Biochemist: How does a binder grip a surface where aromatic side chains, which favor burial, sit among polar groups that need hydrogen-bond partners once water is displaced? That is the problem at this site on a CBM-cenC domain-containing protein from Aspergillus.

The target sequence is: MPCNVINNPSFETGALDGWYASTGNVANIVQGTIAHAGNYYLDVTGTAEVPQVSVAQDLYWLDDENEHTLTLWVRVADPIPSTGHCEVSAYLGEDPEAGAIASDFVWHADEWIQLTGSIQPLARDLTLHFIGSCVDAGKEVPAHILFDDVVLSDC

The starting design, a 93-residue minibinder, is: GFYYLVQPKVVVKGGKGKYKILNLAIISKSKEKVEKIYERVKDKEVITIEEIIEILEETIKNMEEDGLDKKLPNTYKHLKELLEEFKKELAEQ

Co-folded model of the target and the binder:
């Protein structure tokens, strides 16, 4: 069995293929040299109505007796003003607190940062969620977040 | 885990009348430690390079004591890099 339980983990199919974004987001697989690895990355943009980015993949047959390590690369595509920041989080399941894996802030655009954390799955079939939000001077603004190279593994 | 974060706008006076503007992340698991640092800047229009260095050192120390350097590694890296930039600027005055 492959170590990485993520389907289409580097987006190299050129399509979403198991990934989905919340209805109010605009999600695309983009081919470009800015990709962290390979040629493709996931590009997700919030809107004025739904400024938070939310993407997910439904996972099946997890080995819920083992700790799994998540790594992913994230990049904020639009300039981050000196008065702002973005936050990116990952969780497994439907309770963001109980399923929390990793969270961090992004202070600079145009660089890839790694998000990493570990969790023992609470069930064998769970949804992996990534969320991102951005603020400027304390006010939420539409996020524009890129994702690449997702690994969730118990090896 | 829980932590408290405030991000005041800070204006730092550098050499030759130049100013740097940033939103300073002040973070700790202790609300009191965050408030202590925030009180040092909240009513000041401008602070010195020496002052921002002291503030960055204190918040980095608070993160290390709380284990937030491990929970928020990108934020920790950001603050460390900012500290080194200001230390270099101070040494060049």
């Amino acid at each position: 069995m492959p170590c990485n339980v993520i389907n289409n983990p580097s987006f190299e199919t050129g399509a979403l293929d198991g990934w989905y974004a919340s209805t109010g987001n605009v999600a695309n697989i983009v081919q470009g040299t800015i990709a962290h690895a390979g040629n493709y990355y996931l590009d997700v943009t919030g809107t004025a109505e739904v400024p938070q980015v939310s993407v997910a993949q439904d996972l099946y047959w997890l080995d819920d007796e083992n700790e799994h390590t998540l790594t992913l690369w994230v990049r904020v595509a639009d300039p981050i003003p000196s008065t702002g920041h973005c936050e990116v989080s990952a969780y497994l399941g439907e309770d963001p607190e109980a399923g929390a894996i990793a969270s961090d802030f992004v202070w600079h655009a145009d660089e890839w940062i790694q998000l990493t954390g570990s969790i023992q799955p609470l069930a064998r079939d769970l949804t992996l969620h990534f969320i991102g939000s951005c603020v400027d001077a304390g006010k939420e603004v539409p996020a524009h977040i890129l994702f690449d190279d997702v690994v969730l593994s118990d090896c | 885990g829980f932590y408290y974060l405030v991000q005041p706008k800070v204006v730092v006076k550098g050499g030759k009348g130049k100013y740097k503007i940033l939103n300073l992340a002040i973070i700790s698991k202790s609300k009191e430690k965050v408030e202590k640092i925030y009180e040092r800047v909240k009513d000041k229009e401008v602070i010195t390079i020496e002052e921002i260095i002291e503030i960055l050192e204190e918040t980095i120390k608070n993160m290390e004591e709380d284990g937030l350097d491990k929970k928020l590694p990108n934020t920790y890296k950001h603050l460390k890099e900012l500290l080194e930039e200001f230390k270099k600027e101070l040494a060049e005055q």

Structural biologist: No binder here has been made or tested; structures and binding effects alike are predictions. At the start, the binder's first and third strands meet the target's Ser82, Thr83, His85, Phe105 and Trp107. Its third helix and the preceding loop lie against target Asp104, Phe105, Trp107, His108 and Ile113.

Biochemist: Binder Leu72, in that loop, rests against target Asp104 and Phe105. Does Leu72 to Met reduce binding?

Structural biologist: No, predicted binding increases, and this becomes the working design. Met72 keeps both neighbors and also reaches target Ser103, probably because its flexible, unbranched chain can stretch along the surface. Binder Thr75 gains a hydrogen bond to the Phe105 backbone, although binder Asn23 loses its backbone pairing with Ser82 and binder His78 its bond to His108.

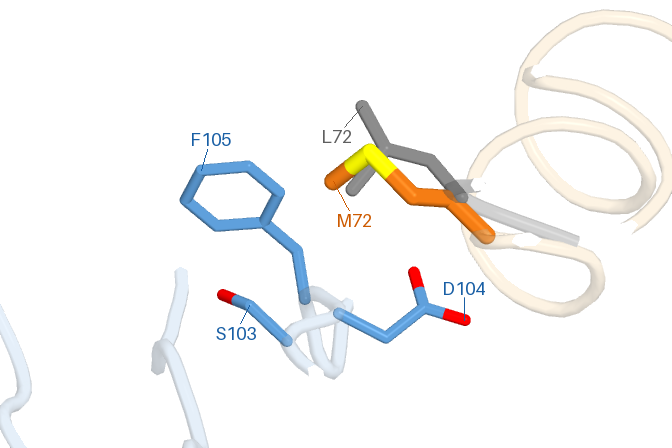
Leu72 to Met beside Ser103, Asp104 and Phe105, with the old side chain gray, the new one orange and target residues blue. Only one of the repeated predictions is pictured each time, with dashes for its possible hydrogen bonds; the text goes by what most predictions agree on, which may be fewer bonds.

Biochemist: Leu22, on the binder's third strand, only grazes target Ser82. Does Leu22 to Phe make the binder less effective?

Structural biologist: No, it is predicted to be about equally effective, so Leu22 stays. The ring makes fuller contact with Ser82, but a small polar residue presumably offers little greasy surface to bury.

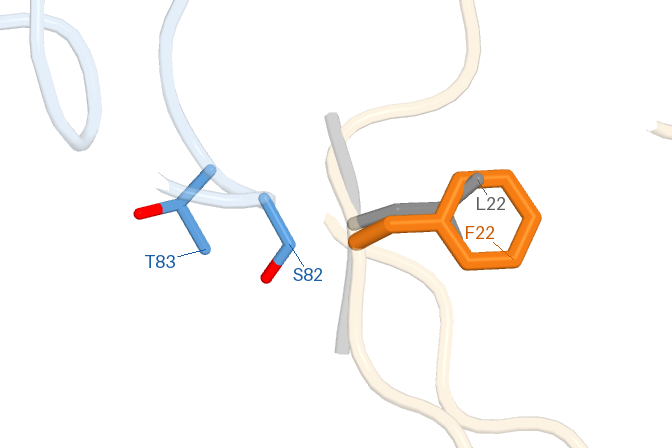
Leu22 to Phe, with target Ser82 and Thr83.

Biochemist: Phe2, in a loop at the binder's amino terminus, touches target Ala100 and Ala102. Is Phe2 to Tyr harmful or helpful?

Structural biologist: Neither; it is roughly neutral in the model, and Phe2 remains. Tyr2 has no lasting target contact, which suggests the alanine contacts contribute little.

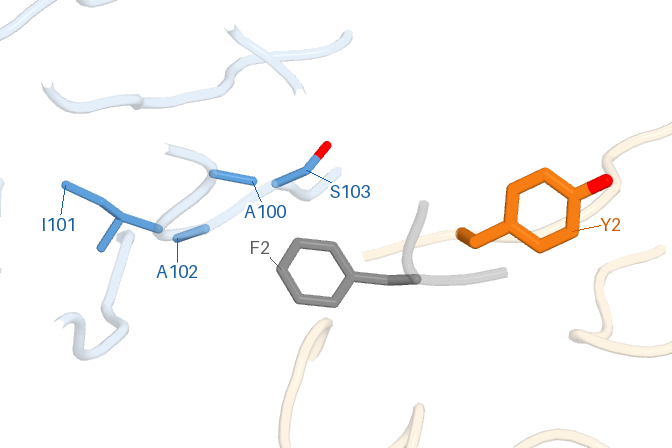
Phe2 to Tyr, with target Ala100, Ile101, Ala102 and Ser103.

Biochemist: Asn74, in the binder's third helix, hydrogen-bonds to the target's Phe105 backbone, bonds through its own backbone to Asp104, and touches Ile113. Good or bad for binding: Asn74 to His?

Structural biologist: Bad, by a large predicted margin. His74 retains the Asp104 and Ile113 contacts and finds a hydrogen bond to target Glu111, while binder Thr75 settles against Phe105. However, the bond from position 74 to the Phe105 backbone disappears. Asparagine's compact amide seems to fit that backbone in a way the ring cannot.

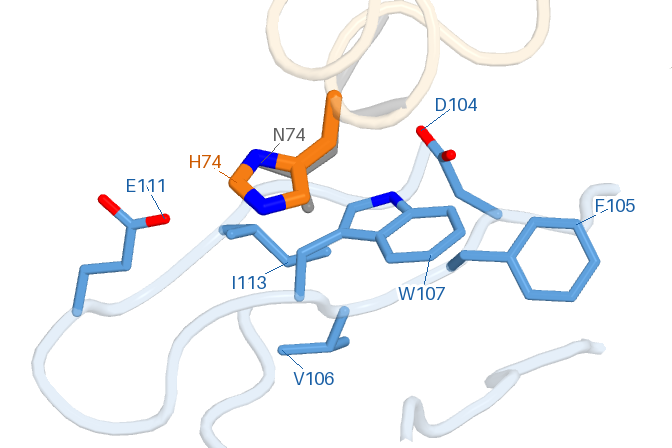
Asn74 to His, with target Asp104, Phe105, Trp107, Glu111 and Ile113.

Biochemist: Further along that helix, His78 lies against target Trp107. How does His78 to Gln look?

Structural biologist: Poor; predicted binding deteriorates sharply. Gln78 still touches Trp107 and even hydrogen-bonds to target His108. A flat imidazole is probably a better partner for the indole than a flexible amide, and the added bond does not compensate.

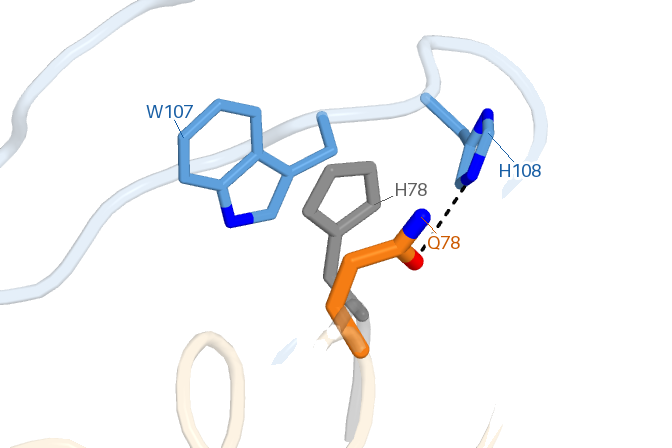
His78 to Gln, with target Trp107 and His108.

Biochemist: Back to binder Asn74, with its bonds to Asp104 and the Phe105 backbone. Does Asn74 to Pro reduce binding?

Structural biologist: Yes, the predicted reduction is large. This variant has no reliable placement on the target, so I can't describe its contacts. Proline lacks both the backbone NH and the side-chain amide, so it likely forfeits both bonds. Asn74 stays.

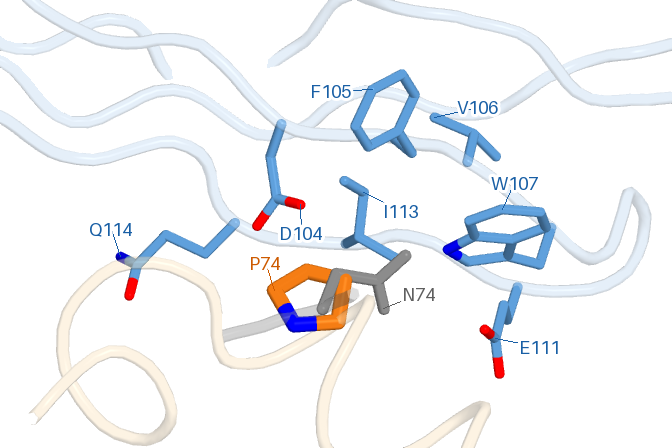
Asn74 to Pro, with target residues including Asp104, Phe105 and Ile113.

Biochemist: Ala25, on the binder's third strand, touches target Trp107. Does Ala25 to Ile make the binder less effective?

Structural biologist: No, it is predicted to be far more effective, and the working design now carries Ile25 with Met72. Isoleucine contacts both Phe105 and Trp107; it suits a strand and plausibly fills space that a methyl leaves empty. The first strand's contacts also rearrange. Binder Phe2 and Tyr4 now meet Phe105, and Val6 meets His85. Meanwhile, binder Leu5 leaves Phe105, and Tyr3 and Gln7 lose hydrogen bonds to Glu87 and His85, respectively. The gain may owe something to this new arrangement.

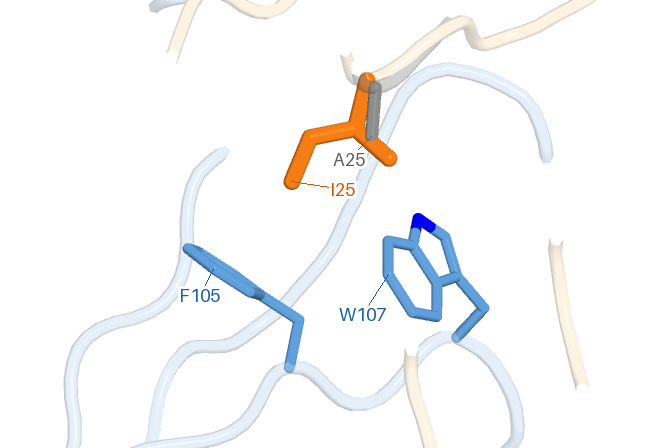
Ala25 to Ile, with target Phe105 and Trp107.

Biochemist: So Gln7, on the first strand, now has no persistent target contact. Is Gln7 to Asn harmful or helpful?

Structural biologist: Harmful, according to the prediction, so Gln7 is kept. Asn7 has no stable partner on the target either, and the contacts don't explain the loss.

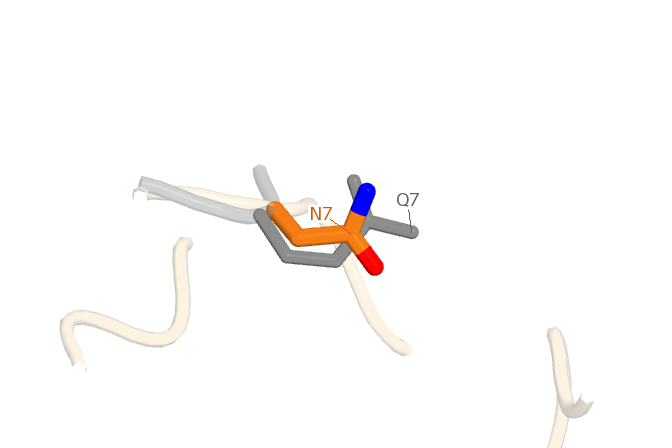
Gln7 to Asn, with no target residue close enough to draw.

Biochemist: Glu89, late in the binder's third helix, also lacks a regular target contact. Good or bad for binding: Glu89 to Leu?

Structural biologist: Bad; modelled binding falls, and Glu89 stays. Leu89 doesn't engage the target, so the interface offers no explanation.

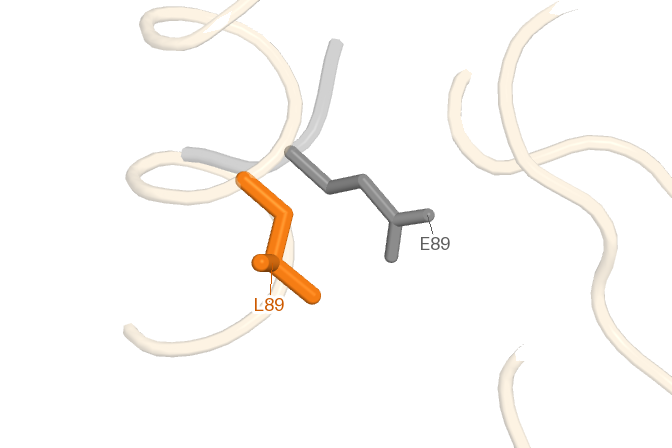
Glu89 to Leu, with no target residue close enough to draw.

Biochemist: Pro8, in the loop after the binder's first strand, sits against target Thr83 and Ala137. How does Pro8 to Val look?

Structural biologist: Poor, with a steep drop in predicted binding. Val8 makes no lasting contact. Binder Phe2 leaves Ser103 and Phe105, and Tyr4 leaves Phe105, while Leu5 and Gln7 recover their earlier partners. Proline's constrained backbone may help hold the strand in its newer arrangement.

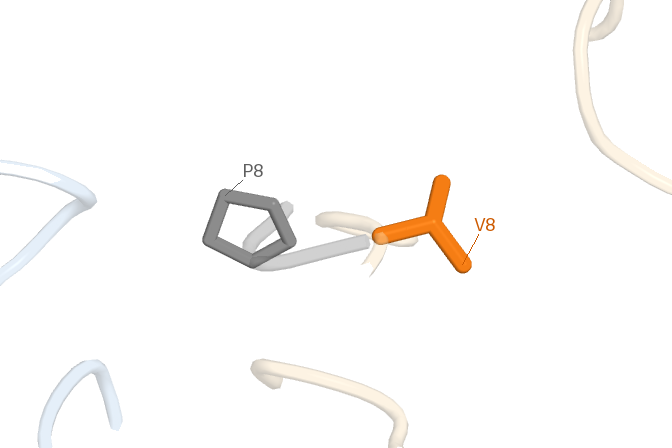
Pro8 to Val, with the old binder laid onto the new pose and no target residue close enough to draw.

Biochemist: Binder Ile25 spans target Phe105 and Trp107. Does Ile25 to Pro reduce binding?

Structural biologist: Yes, computed binding declines, so Ile25 remains. Pro25 touches only Trp107, as alanine does. Binder Phe2 and Tyr4 come off Phe105, and the earlier contacts of Tyr3, Leu5 and Gln7 return. Together, these variants suggest that reaching both rings supports the newer arrangement. Proline may also disturb the strand.

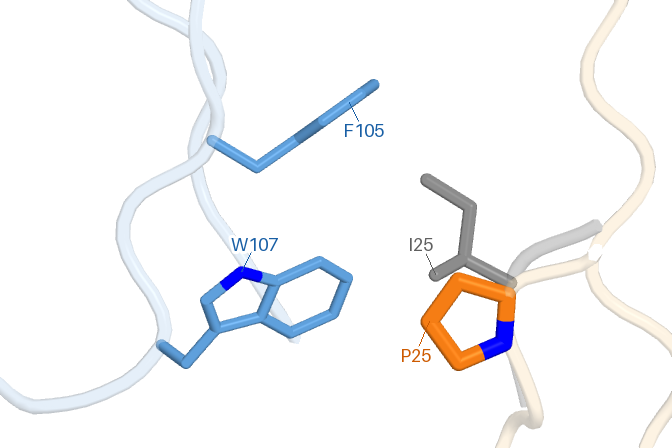
Ile25 to Pro, with target Phe105 and Trp107.

Biochemist: In this working design, binder Phe2 lies against target Ser103 and Phe105. Does Phe2 to Arg make the binder less effective?

Structural biologist: Yes, much less effective in the model. Arg2 finds no stable contact. Binder Tyr4, Val6 and Pro8 lose Phe105, His85 and Thr83, respectively, while Leu5 and Gln7 revert to their old partners. A charged, flexible chain is probably a poor substitute for a ring beside Phe105. The neutral tyrosine result comes from before Ile25, when Phe2 sits elsewhere.

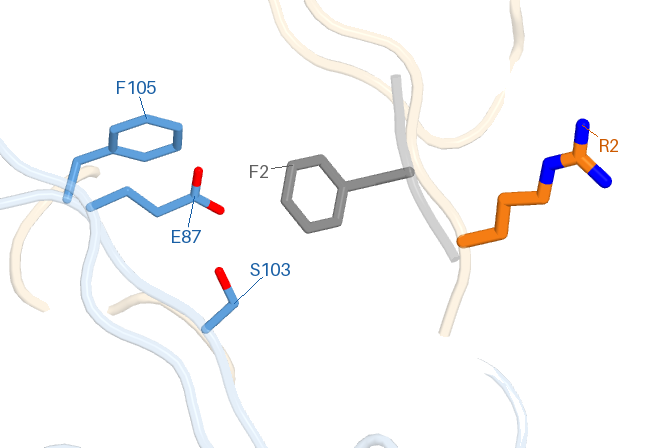
Phe2 to Arg, with target Glu87, Ser103 and Phe105.

Biochemist: Take binder Pro8 again, against Thr83 and Ala137. Is Pro8 to Leu harmful or helpful?

Structural biologist: Strongly harmful to predicted binding. Leu8 holds neither partner, Phe2 and Tyr4 again leave Phe105, and the older contacts of Tyr3, Leu5 and Gln7 reappear. With valine behaving similarly, hydrophobicity alone seems insufficient here; proline's shape probably matters. Pro8 stays.

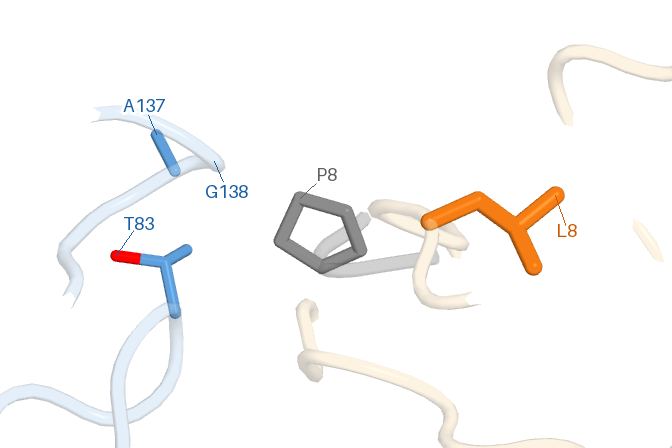
Pro8 to Leu, with target Thr83, Ala137 and Gly138.

Biochemist: Binder Met72 extends across target Ser103, Asp104 and Phe105. Good or bad for binding: Met72 to Ile?

Structural biologist: Bad, as predicted binding weakens, so Met72 is retained. Ile72 touches only Asp104, and binder Phe2 loses Ser103. Both leucine and isoleucine are branched and shorter than methionine, so reach and flexibility appear to count.

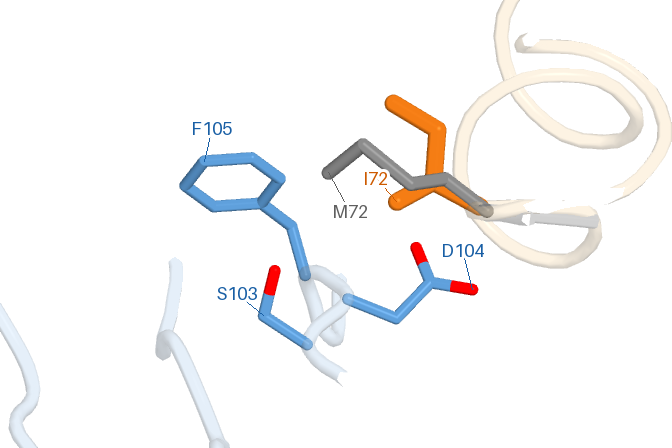
Met72 to Ile, with target Ser103, Asp104 and Phe105.

Biochemist: With binder Phe2 still against Ser103 and Phe105, how does Phe2 to Asn look?

Structural biologist: Poor; expected binding falls a long way. Asn2 has no persistent contact, the same Tyr4, Val6 and Pro8 contacts vanish as with arginine, and Gln7 returns to His85. A small neutral amide fares badly too, pointing to loss of the hydrophobic ring as the common cause. Phe2 stays.

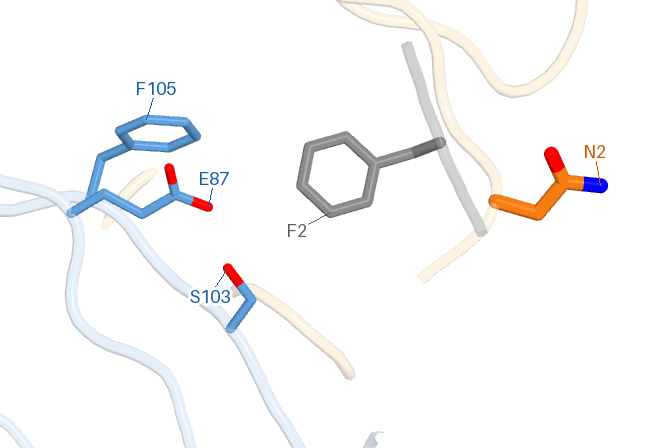
Phe2 to Asn, with target Glu87, Ser103 and Phe105.

Biochemist: Asn23, on the binder's third strand, hydrogen-bonds to the backbone of target Ser82 and Gly84 and touches Thr83. Does Asn23 to Gln reduce binding?

Structural biologist: Yes, the model has it weakening, so Asn23 is kept. Gln23 retains the Gly84 bond and Thr83 contact, rests against Gly84 and Trp107, and bonds to His85. But the Ser82 bond is lost, and binder Pro8 leaves Thr83. The extra methylene probably carries the amide past its best position on this backbone.

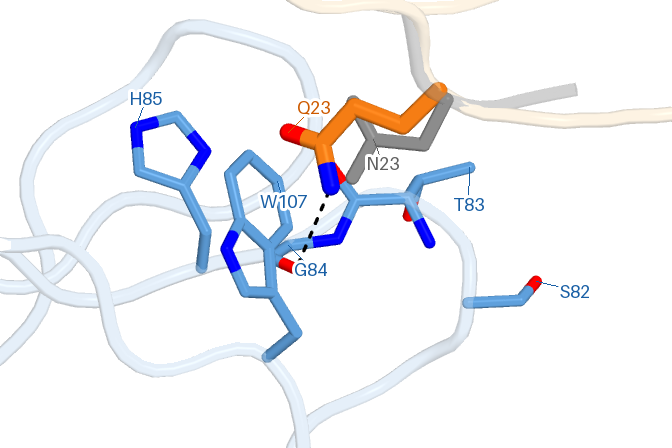
Asn23 to Gln, with target Ser82, Thr83, Gly84, His85 and Trp107.

Biochemist: Which design comes out best overall?

Structural biologist: The one combining Leu72 to Met and Ala25 to Ile. Its predicted binding is far better than the start's, and its interface is modelled with confidence.

Its sequence is: GFYYLVQPKVVVKGGKGKYKILNLIIISKSKEKVEKIYERVKDKEVITIEEIIEILEETIKNMEEDGLDKKMPNTYKHLKELLEEFKKELAEQ

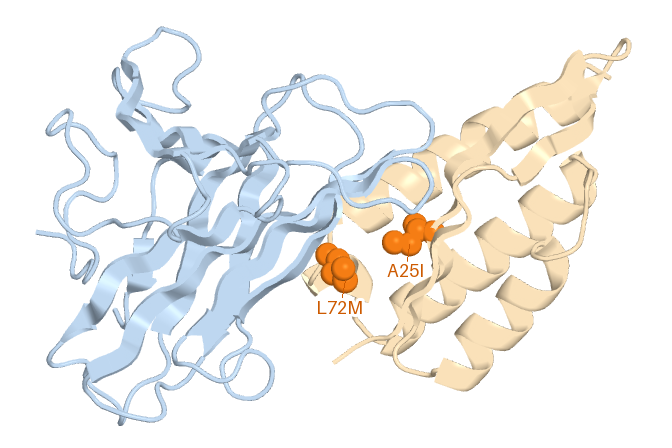
The final complex, with the target pale blue, the binder pale orange and the side chains that differ from the start as orange spheres.

Biochemist: What does this target want from a binder?

Structural biologist: The predictions favor hydrophobic cover for the target's Phe105 and Trp107. On the binder, that means isoleucine at 25 spanning both, a ring at 2 beside Phe105, flexible methionine at 72 reaching Ser103, and histidine at 78 against Trp107. They also favor short amides at 23 and 74 that bond to target backbone, and proline at 8 against Thr83 and Ala137.

Binder Tyr4 adds contact with Phe105 and a bond to Glu87, Val6 meets His85, Lys9 meets Thr83, and Thr75 bonds to Asp104 and the Phe105 backbone, though no variant changes these residues.

The predictions disfavor arginine or asparagine at 2, branched chains at 8 or 72, and proline at 25 or 74. They also caution against trading a well-fitted side chain for a new hydrogen bond, as at 23, 74 and 78, or assuming that positions without target contacts, such as 7 and 89, are free to change.